Interviewer: A glutamine on a helix of the target, an Asp23/Gls24 family envelope stress response protein, is ringed by hydrogen bonds from our starting antibody Fv.

The target sequence is: MKKSAIEGFVGEKVKENDYLKNSKIAVSLFKNKIKIDIKGEIIPRVEVAQKAQVLEQEIIEGLKSFFGLEHTVKLKVKVNTLSKDDNPKRQRVM

The starting Fv is: VH: EVTLKESGPALVKPTQTLTLTCTFSGFSLDNIVIGVGWIRQPPGKALEWLANIYFGDQKIVNPSLKNRLTISKDTSKNQVVLTMTNMDPVDTATYYCARIGKLRFDVWGQGTMVTVSS VL: DIQMTQSPSSLSASVGDRVTITCLASEDINKLLAWYQQKPGKAPKLLIYAADTLQSGVPSRFSGSGSGTDYTLTISSLQPEDFATYYCQQSGNHLWTFGGGTKVEIK

Backbone model:
Amino acid sequence: MKKSAIEGFVGEKVKENDYLKNSKIAVSLFKNKIKIDIKGEIIPRVEVAQKAQVLEQEIIEGLKSFFGLEHTVKLKVKVNTLSKDDNPKRQRVM
Amino acid sequence: EVTLKESGPALVKPTQTLTLTCTFSGFSLDNIVIGVGWIRQPPGKALEWLANIYFGDQKIVNPSLKNRLTISKDTSKNQVVLTMTNMDPVDTATYYCARIGKLRFDVWGQGTMVTVSS
Amino acid sequence: DIQMTQSPSSLSASVGDRVTITCLASEDINKLLAWYQQKPGKAPKLLIYAADTLQSGVPSRFSGSGSGTDYTLTISSLQPEDFATYYCQQSGNHLWTFGGGTKVEIK
């Protein structure tokens, strides 16, 4: 199974869910786990955490359906638009 | 190992404000897909969702309680705090906190019974 | 708000029976549904999420199915330790709701 095919699939899922802008995706394959790191920019909305969790479920289902993978998926979504000032460590989510 | 524990008063008088603290370990609120929720259960009755809080101060409150309920977090202490104003005997319930991930509550605290009476 | 109608409210069954519990959502929740088991005096325990995904450590006699508005929890062969109350919970939007619960009693 090629890492690049998984990255391409995840990239398409992120594009379909357009609340994340300028996203960057990194996939790490382990024996029993797939770690997915998504970094991007958001416009604050009350439903962002809900939508991010939906994206996670869509990725898990697609990895199972299209790639036959049953790995544990660890998704981390980092956002920095709410925190952009002279201190980039701050983030806001609505 | 992931754990959560609720703390606060067991008895509150009507009109008083309830403050409950959820102290958790084994995870951090450093990822927008991970959160902590509050759920209550009156004796012998169904579970009722109260509120969710996530990374970056993202929070959602049950609309039926929006004027009474505040949720906050202290990430340095791994704590989430629920505040409910103007308590009434109908708010007597066991209050739970639970970890949120993948659109469900996967690990629950043991719950704390709060009785509201004169 | 998305309402969840859970049925039956209670049932009695014998060890070994196949038990089926249903939840109806007031609108399409796209399989974003979880099932919990709660024993008296204890916190709920997650059984199933995403309608049909079994939580780690949950016995395989538990299964979930459904799509759209109609969802089902099945216990294929009821065991004495399955005497409990069961709840569904929708996460189809950001305002989560639980079903009213189903109490399963062993005859």

How do they meet?

Designer: That glutamine is target Gln50, held by light Trp96 and the backbones of light Ser91 and Asn93. The heavy loops cover the same helix and a neighbouring strand. Numbering runs sequentially along each chain. All structures and outcomes here are computed predictions, untested by experiment.

Interviewer: The first round is heavy Asp30His, in CDR-H1. What happens?

Designer: Predicted affinity decreases sharply. Asp30 only grazes target Lys76 and Lys78, and with histidine no reliable pose emerges. A negative charge near those lysines may matter more than such slight contact suggests.

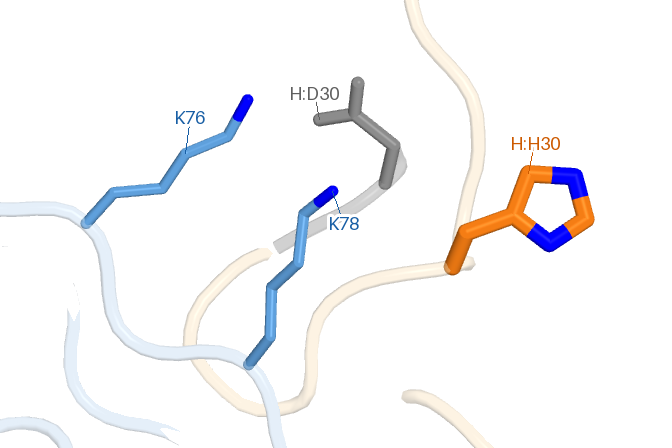
Heavy Asp30His beside target Lys76 and Lys78, with the old side chain gray, the new one orange and target residues blue. Dashes in these pictures mark polar contacts in a single prediction; the text follows the consensus of the predictions, so the two can differ.

Interviewer: What about heavy Tyr54Phe, in CDR-H2?

Designer: The swap is predicted to diminish binding greatly. Tyrosine rests against target Ala49 and hydrogen-bonds to Gln53. Phenylalanine lacks only the hydroxyl, which suggests that group matters, though the variant cannot be placed with confidence.

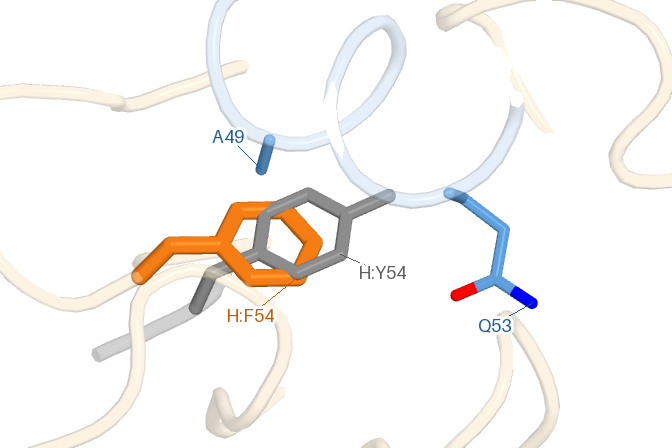
Heavy Tyr54Phe with target Ala49 and Gln53.

Interviewer: And heavy Gln58Leu + Leu103Phe, in CDR-H2 and CDR-H3?

Designer: This is expected to be a much weaker binder. In the incumbent, our best design so far, Gln58 touches target Ala49, while Leu103 lies against target Gln53 and Val54, its backbone bonding to Gln53. The variant has no dependable pose, and neither swap can be blamed alone.

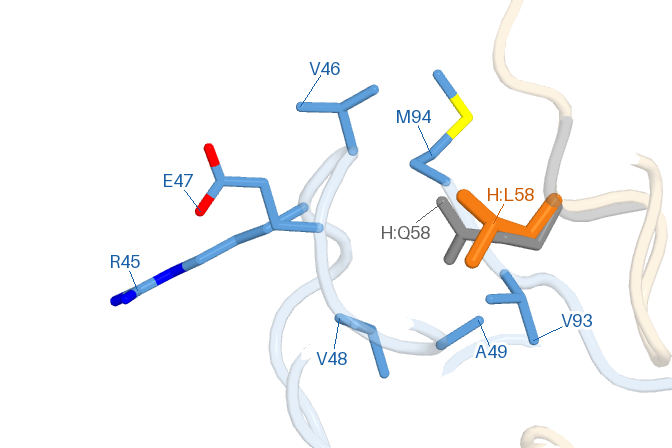
Heavy Gln58Leu, overlaid on the earlier pose, near target Val46, Glu47, Val48 and Ala49.

Interviewer: How does heavy Lys102Phe fare in CDR-H3?

Designer: The modelled interface deteriorates badly. Lysine sits against target Glu56, so an uncharged ring plausibly forfeits an electrostatic attraction. Where the ring would lie is uncertain.

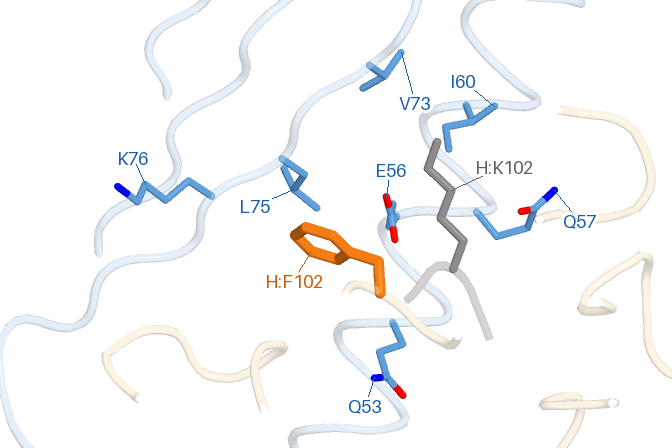
Heavy Lys102Phe among target Gln53, Glu56, Gln57 and Ile60.

Interviewer: What comes of heavy Tyr54Ser + Gly56Glu, both in CDR-H2?

Designer: A large decrease in predicted affinity. Serine is probably too short to replace tyrosine against target Ala49 and Gln53. Gly56 has no stable contact, but replacing glycine can strain a loop. The pose is unresolved, and the effects cannot be separated.

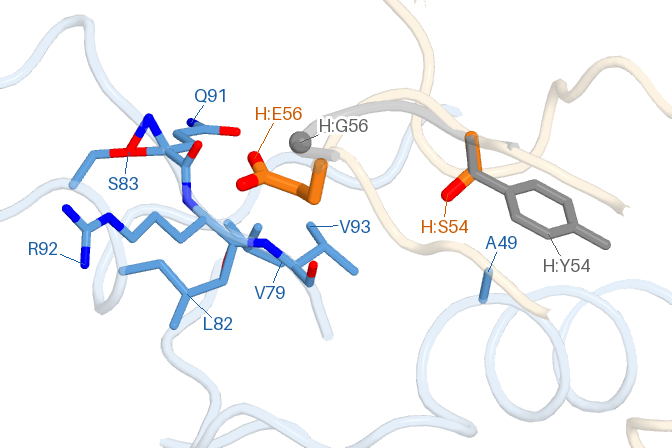
Heavy Tyr54Ser + Gly56Glu, overlaid on the earlier pose, near target Ala49, Val79 and Leu82.

Interviewer: What does light Ala50Tyr do in CDR-L2?

Designer: It is predicted to boost binding, and becomes the incumbent. Alanine scarcely reaches target Gln57, whereas tyrosine lies against both Gln57 and Glu61. Heavy Lys102 also gains a salt bridge to target Glu56. Either the wider coverage or that charge pairing could contribute.

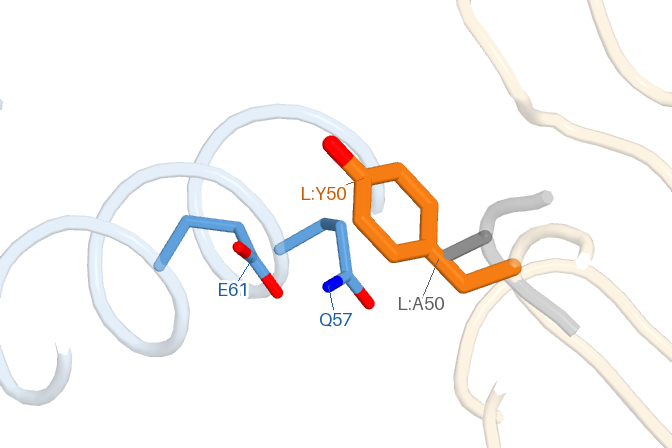
Light Ala50Tyr with target Gln57 and Glu61.

Interviewer: And heavy Ile60Val + light Leu32Tyr, in CDR-H2 and CDR-L1?

Designer: The modelled interface improves, so both swaps carry forward. Light Leu32 only brushes target Val54, but the larger tyrosine settles against Val54 and Gln57. Heavy position 60 goes from no lasting contact to skimming target Val46, while heavy Lys102 loses its packing against target Glu56 and Ile60. The tyrosine offers a plausible explanation, but this round cannot divide the credit.

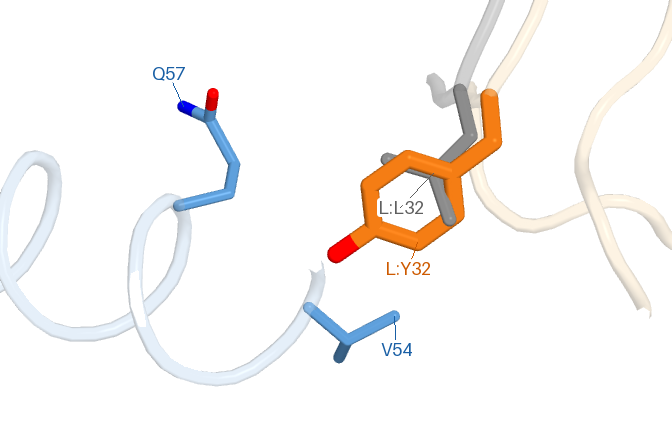
Light Leu32Tyr with target Val54 and Gln57.

Interviewer: Back in CDR-H2, how about heavy Tyr54Glu?

Designer: Predicted affinity decreases steeply. The incumbent's tyrosine covers target Ala49, although it no longer bonds to Gln53, and glutamate gives no trustworthy pose. Taken with phenylalanine and serine, this suggests that ring and hydroxyl are needed together, for reasons the contacts only partly explain.

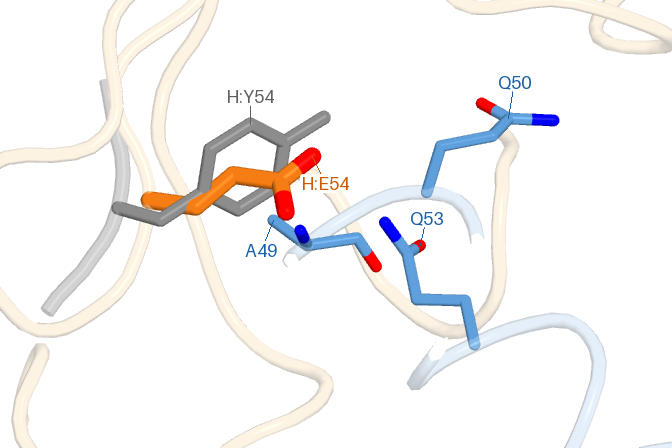
Heavy Tyr54Glu, overlaid on the earlier pose, with target Ala49, Gln50 and Gln53.

Interviewer: What follows from heavy Ile32Ala + Gln58Glu, in CDR-H1 and CDR-H2?

Designer: The pair is expected to make a weaker binder. Alanine keeps isoleucine's backbone hydrogen bond and packing with target Val77 but loses Ala49. Where Gln58 has only glancing contacts, Glu58 presses against target Glu47, Val48 and Ala49 and bonds to the backbones of Val48 and Ala49. Hydrogen bonds also appear from the heavy Lys102 backbone to target Gln53, and from light His94 to target Glu47. Lost hydrophobic packing or the cost of burying a charge may outweigh these gains.

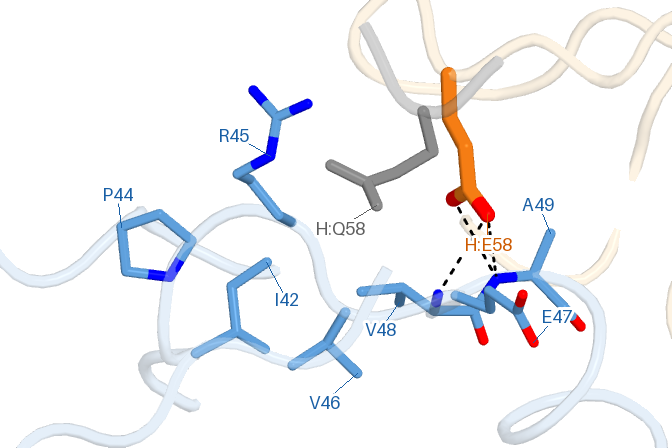
Heavy Gln58Glu near target Arg45, Glu47, Val48 and Ala49.

Interviewer: Where does heavy Leu103Gln, in CDR-H3, land?

Designer: It is predicted to diminish binding severely. Glutamine preserves the backbone bond and packing with target Gln53 but gives up Val54. That valine is nonpolar and presumably suits leucine better than a polar amide.

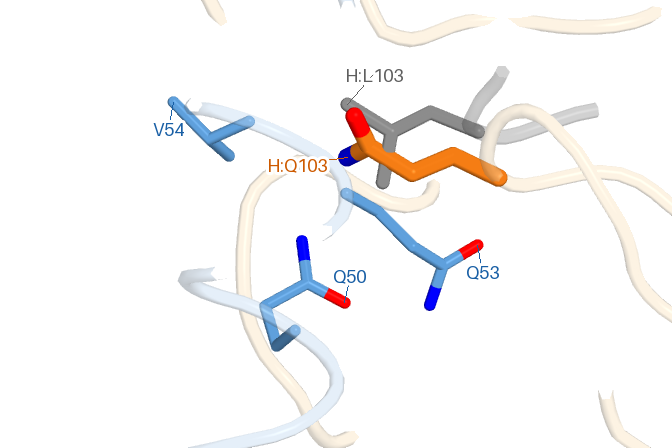
Heavy Leu103Gln with target Gln50, Gln53 and Val54.

Interviewer: And heavy Asp30Glu + Lys102Asp, in CDR-H1 and CDR-H3?

Designer: The modelled interface deteriorates greatly. Lysine's salt bridge to target Glu56 gives way to an acid facing an acid. Position 30 stays marginal, shifting from target Lys76 and Lys78 to Val77 and Lys78, and heavy Val33 gains a backbone bond to target Gln53. Repulsion is a likely cause, though the swaps are not isolated.

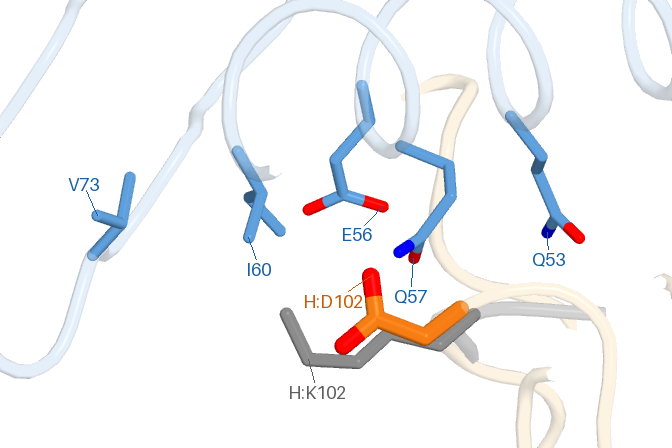
Heavy Lys102Asp among target Gln53, Glu56, Gln57 and Ile60.

Interviewer: What is the effect of light His94Gly, in CDR-L3?

Designer: Predicted affinity decreases. Histidine lies across target Val46, Glu47 and Gln50, while glycine hardly reaches Gln50. Removing the side chain probably leaves the start of the helix uncovered.

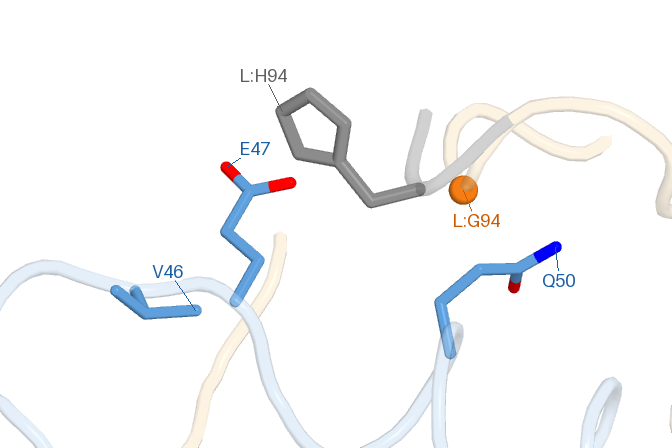
Light His94Gly with target Val46, Glu47 and Gln50.

Interviewer: How does heavy Ile32Leu do in CDR-H1?

Designer: Predicted affinity increases, making this the incumbent. Leucine retains the packing against target Ala49 and Val77 and the backbone bond to Val77, and adds Ala52. It is the same size as isoleucine but branches farther out, which seems to fit better between helix and strand.

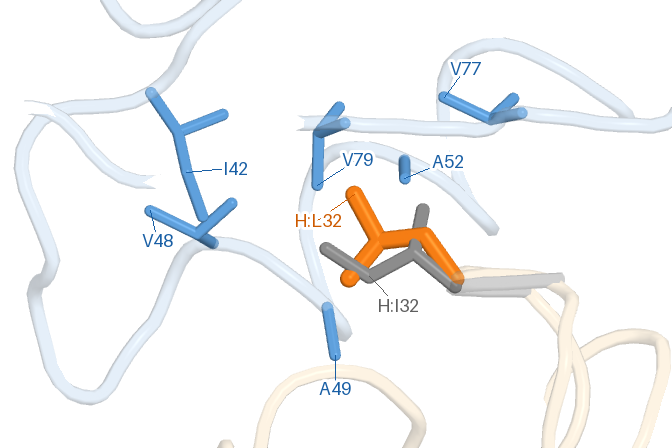
Heavy Ile32Leu among target Val48, Ala49, Ala52 and Val77.

Interviewer: What about light Tyr50Ala, restoring the original CDR-L2 residue?

Designer: Predicted affinity is essentially unchanged, and the incumbent keeps its tyrosine. Alanine loses the contacts with target Gln57 and Glu61. Heavy Lys102 trades its salt bridge to target Glu56 for packing against Gln57, while heavy Asp30 gains a bridge to target Lys76. Those shifts, or light Tyr32 now covering target Gln57, may explain why Tyr50 matters less in this background.

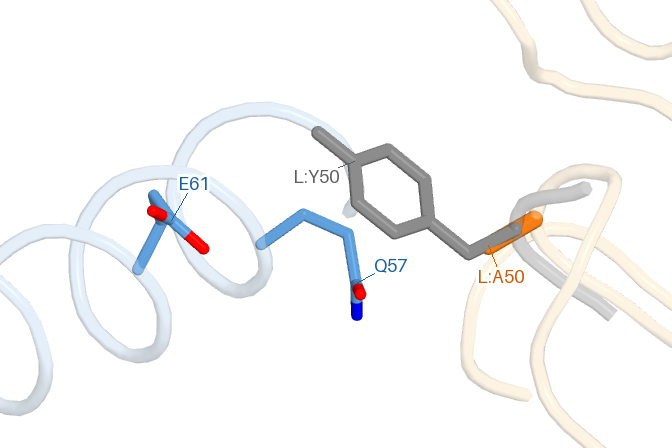
Light Tyr50Ala with target Gln57 and Glu61.

Interviewer: And heavy Val33Ser, in CDR-H1?

Designer: A far weaker binder is expected. Valine nestles against target Ala52, Gln53 and Leu75, which serine merely skims. Heavy Asn31 loses its bonds to the backbones of target Leu75 and Val77, and heavy Leu32 loses target Ala49. New contacts, Asn31 packing against target Val77 and heavy Asp30 bridging to target Lys76, do not compensate. Valine appears to seat the whole loop.

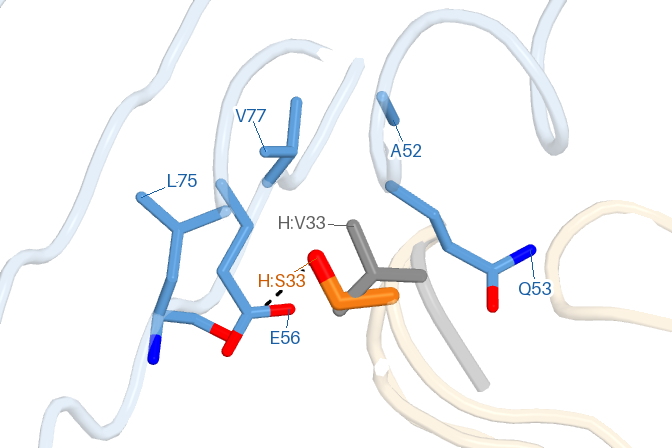
Heavy Val33Ser among target Ala52, Gln53, Leu75 and Val77.

Interviewer: Which design comes out best overall?

Designer: The one carrying heavy Ile32Leu + Ile60Val and light Leu32Tyr + Ala50Tyr. It is expected to be a much stronger binder than the start, and its interface is modelled with confidence.

Its sequence is: VH: EVTLKESGPALVKPTQTLTLTCTFSGFSLDNLVIGVGWIRQPPGKALEWLANIYFGDQKVVNPSLKNRLTISKDTSKNQVVLTMTNMDPVDTATYYCARIGKLRFDVWGQGTMVTVSS VL: DIQMTQSPSSLSASVGDRVTITCLASEDINKYLAWYQQKPGKAPKLLIYYADTLQSGVPSRFSGSGSGTDYTLTISSLQPEDFATYYCQQSGNHLWTFGGGTKVEIK

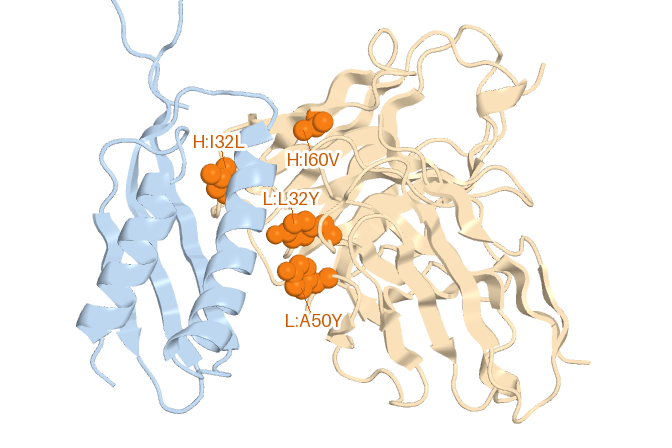
The whole final complex, with the target pale blue, the binder pale orange and side chains that differ from the start as orange spheres.

Interviewer: So what does this target want from a binder?

Designer: The predictions favor a hydrophobic centre with polar edges. Heavy Leu32 and Val33 supply aliphatic side chains for target Ala49, Ala52, Leu75 and Val77, while heavy Leu103 covers target Val54. Heavy Tyr54 rests on target Ala49, heavy Phe55 on target Val79, and heavy Asn31 bonds to the strand's backbone. Charges are best kept complementary, with heavy Asp30 facing target Lys78 and heavy Lys102 facing target Glu56.

On the light chain, they favor keeping Ser91, Asn93, His94 and Trp96 around target Gln50, with aromatic cover farther along the helix. Light Tyr32 provides that cover, though it is only assessed alongside heavy Val60, and light Tyr50 looks dispensable in the final design.

They argue against small or polar side chains in the hydrophobic centre, replacing heavy Tyr54, removing or reversing those charges, and stripping the side chain from light His94.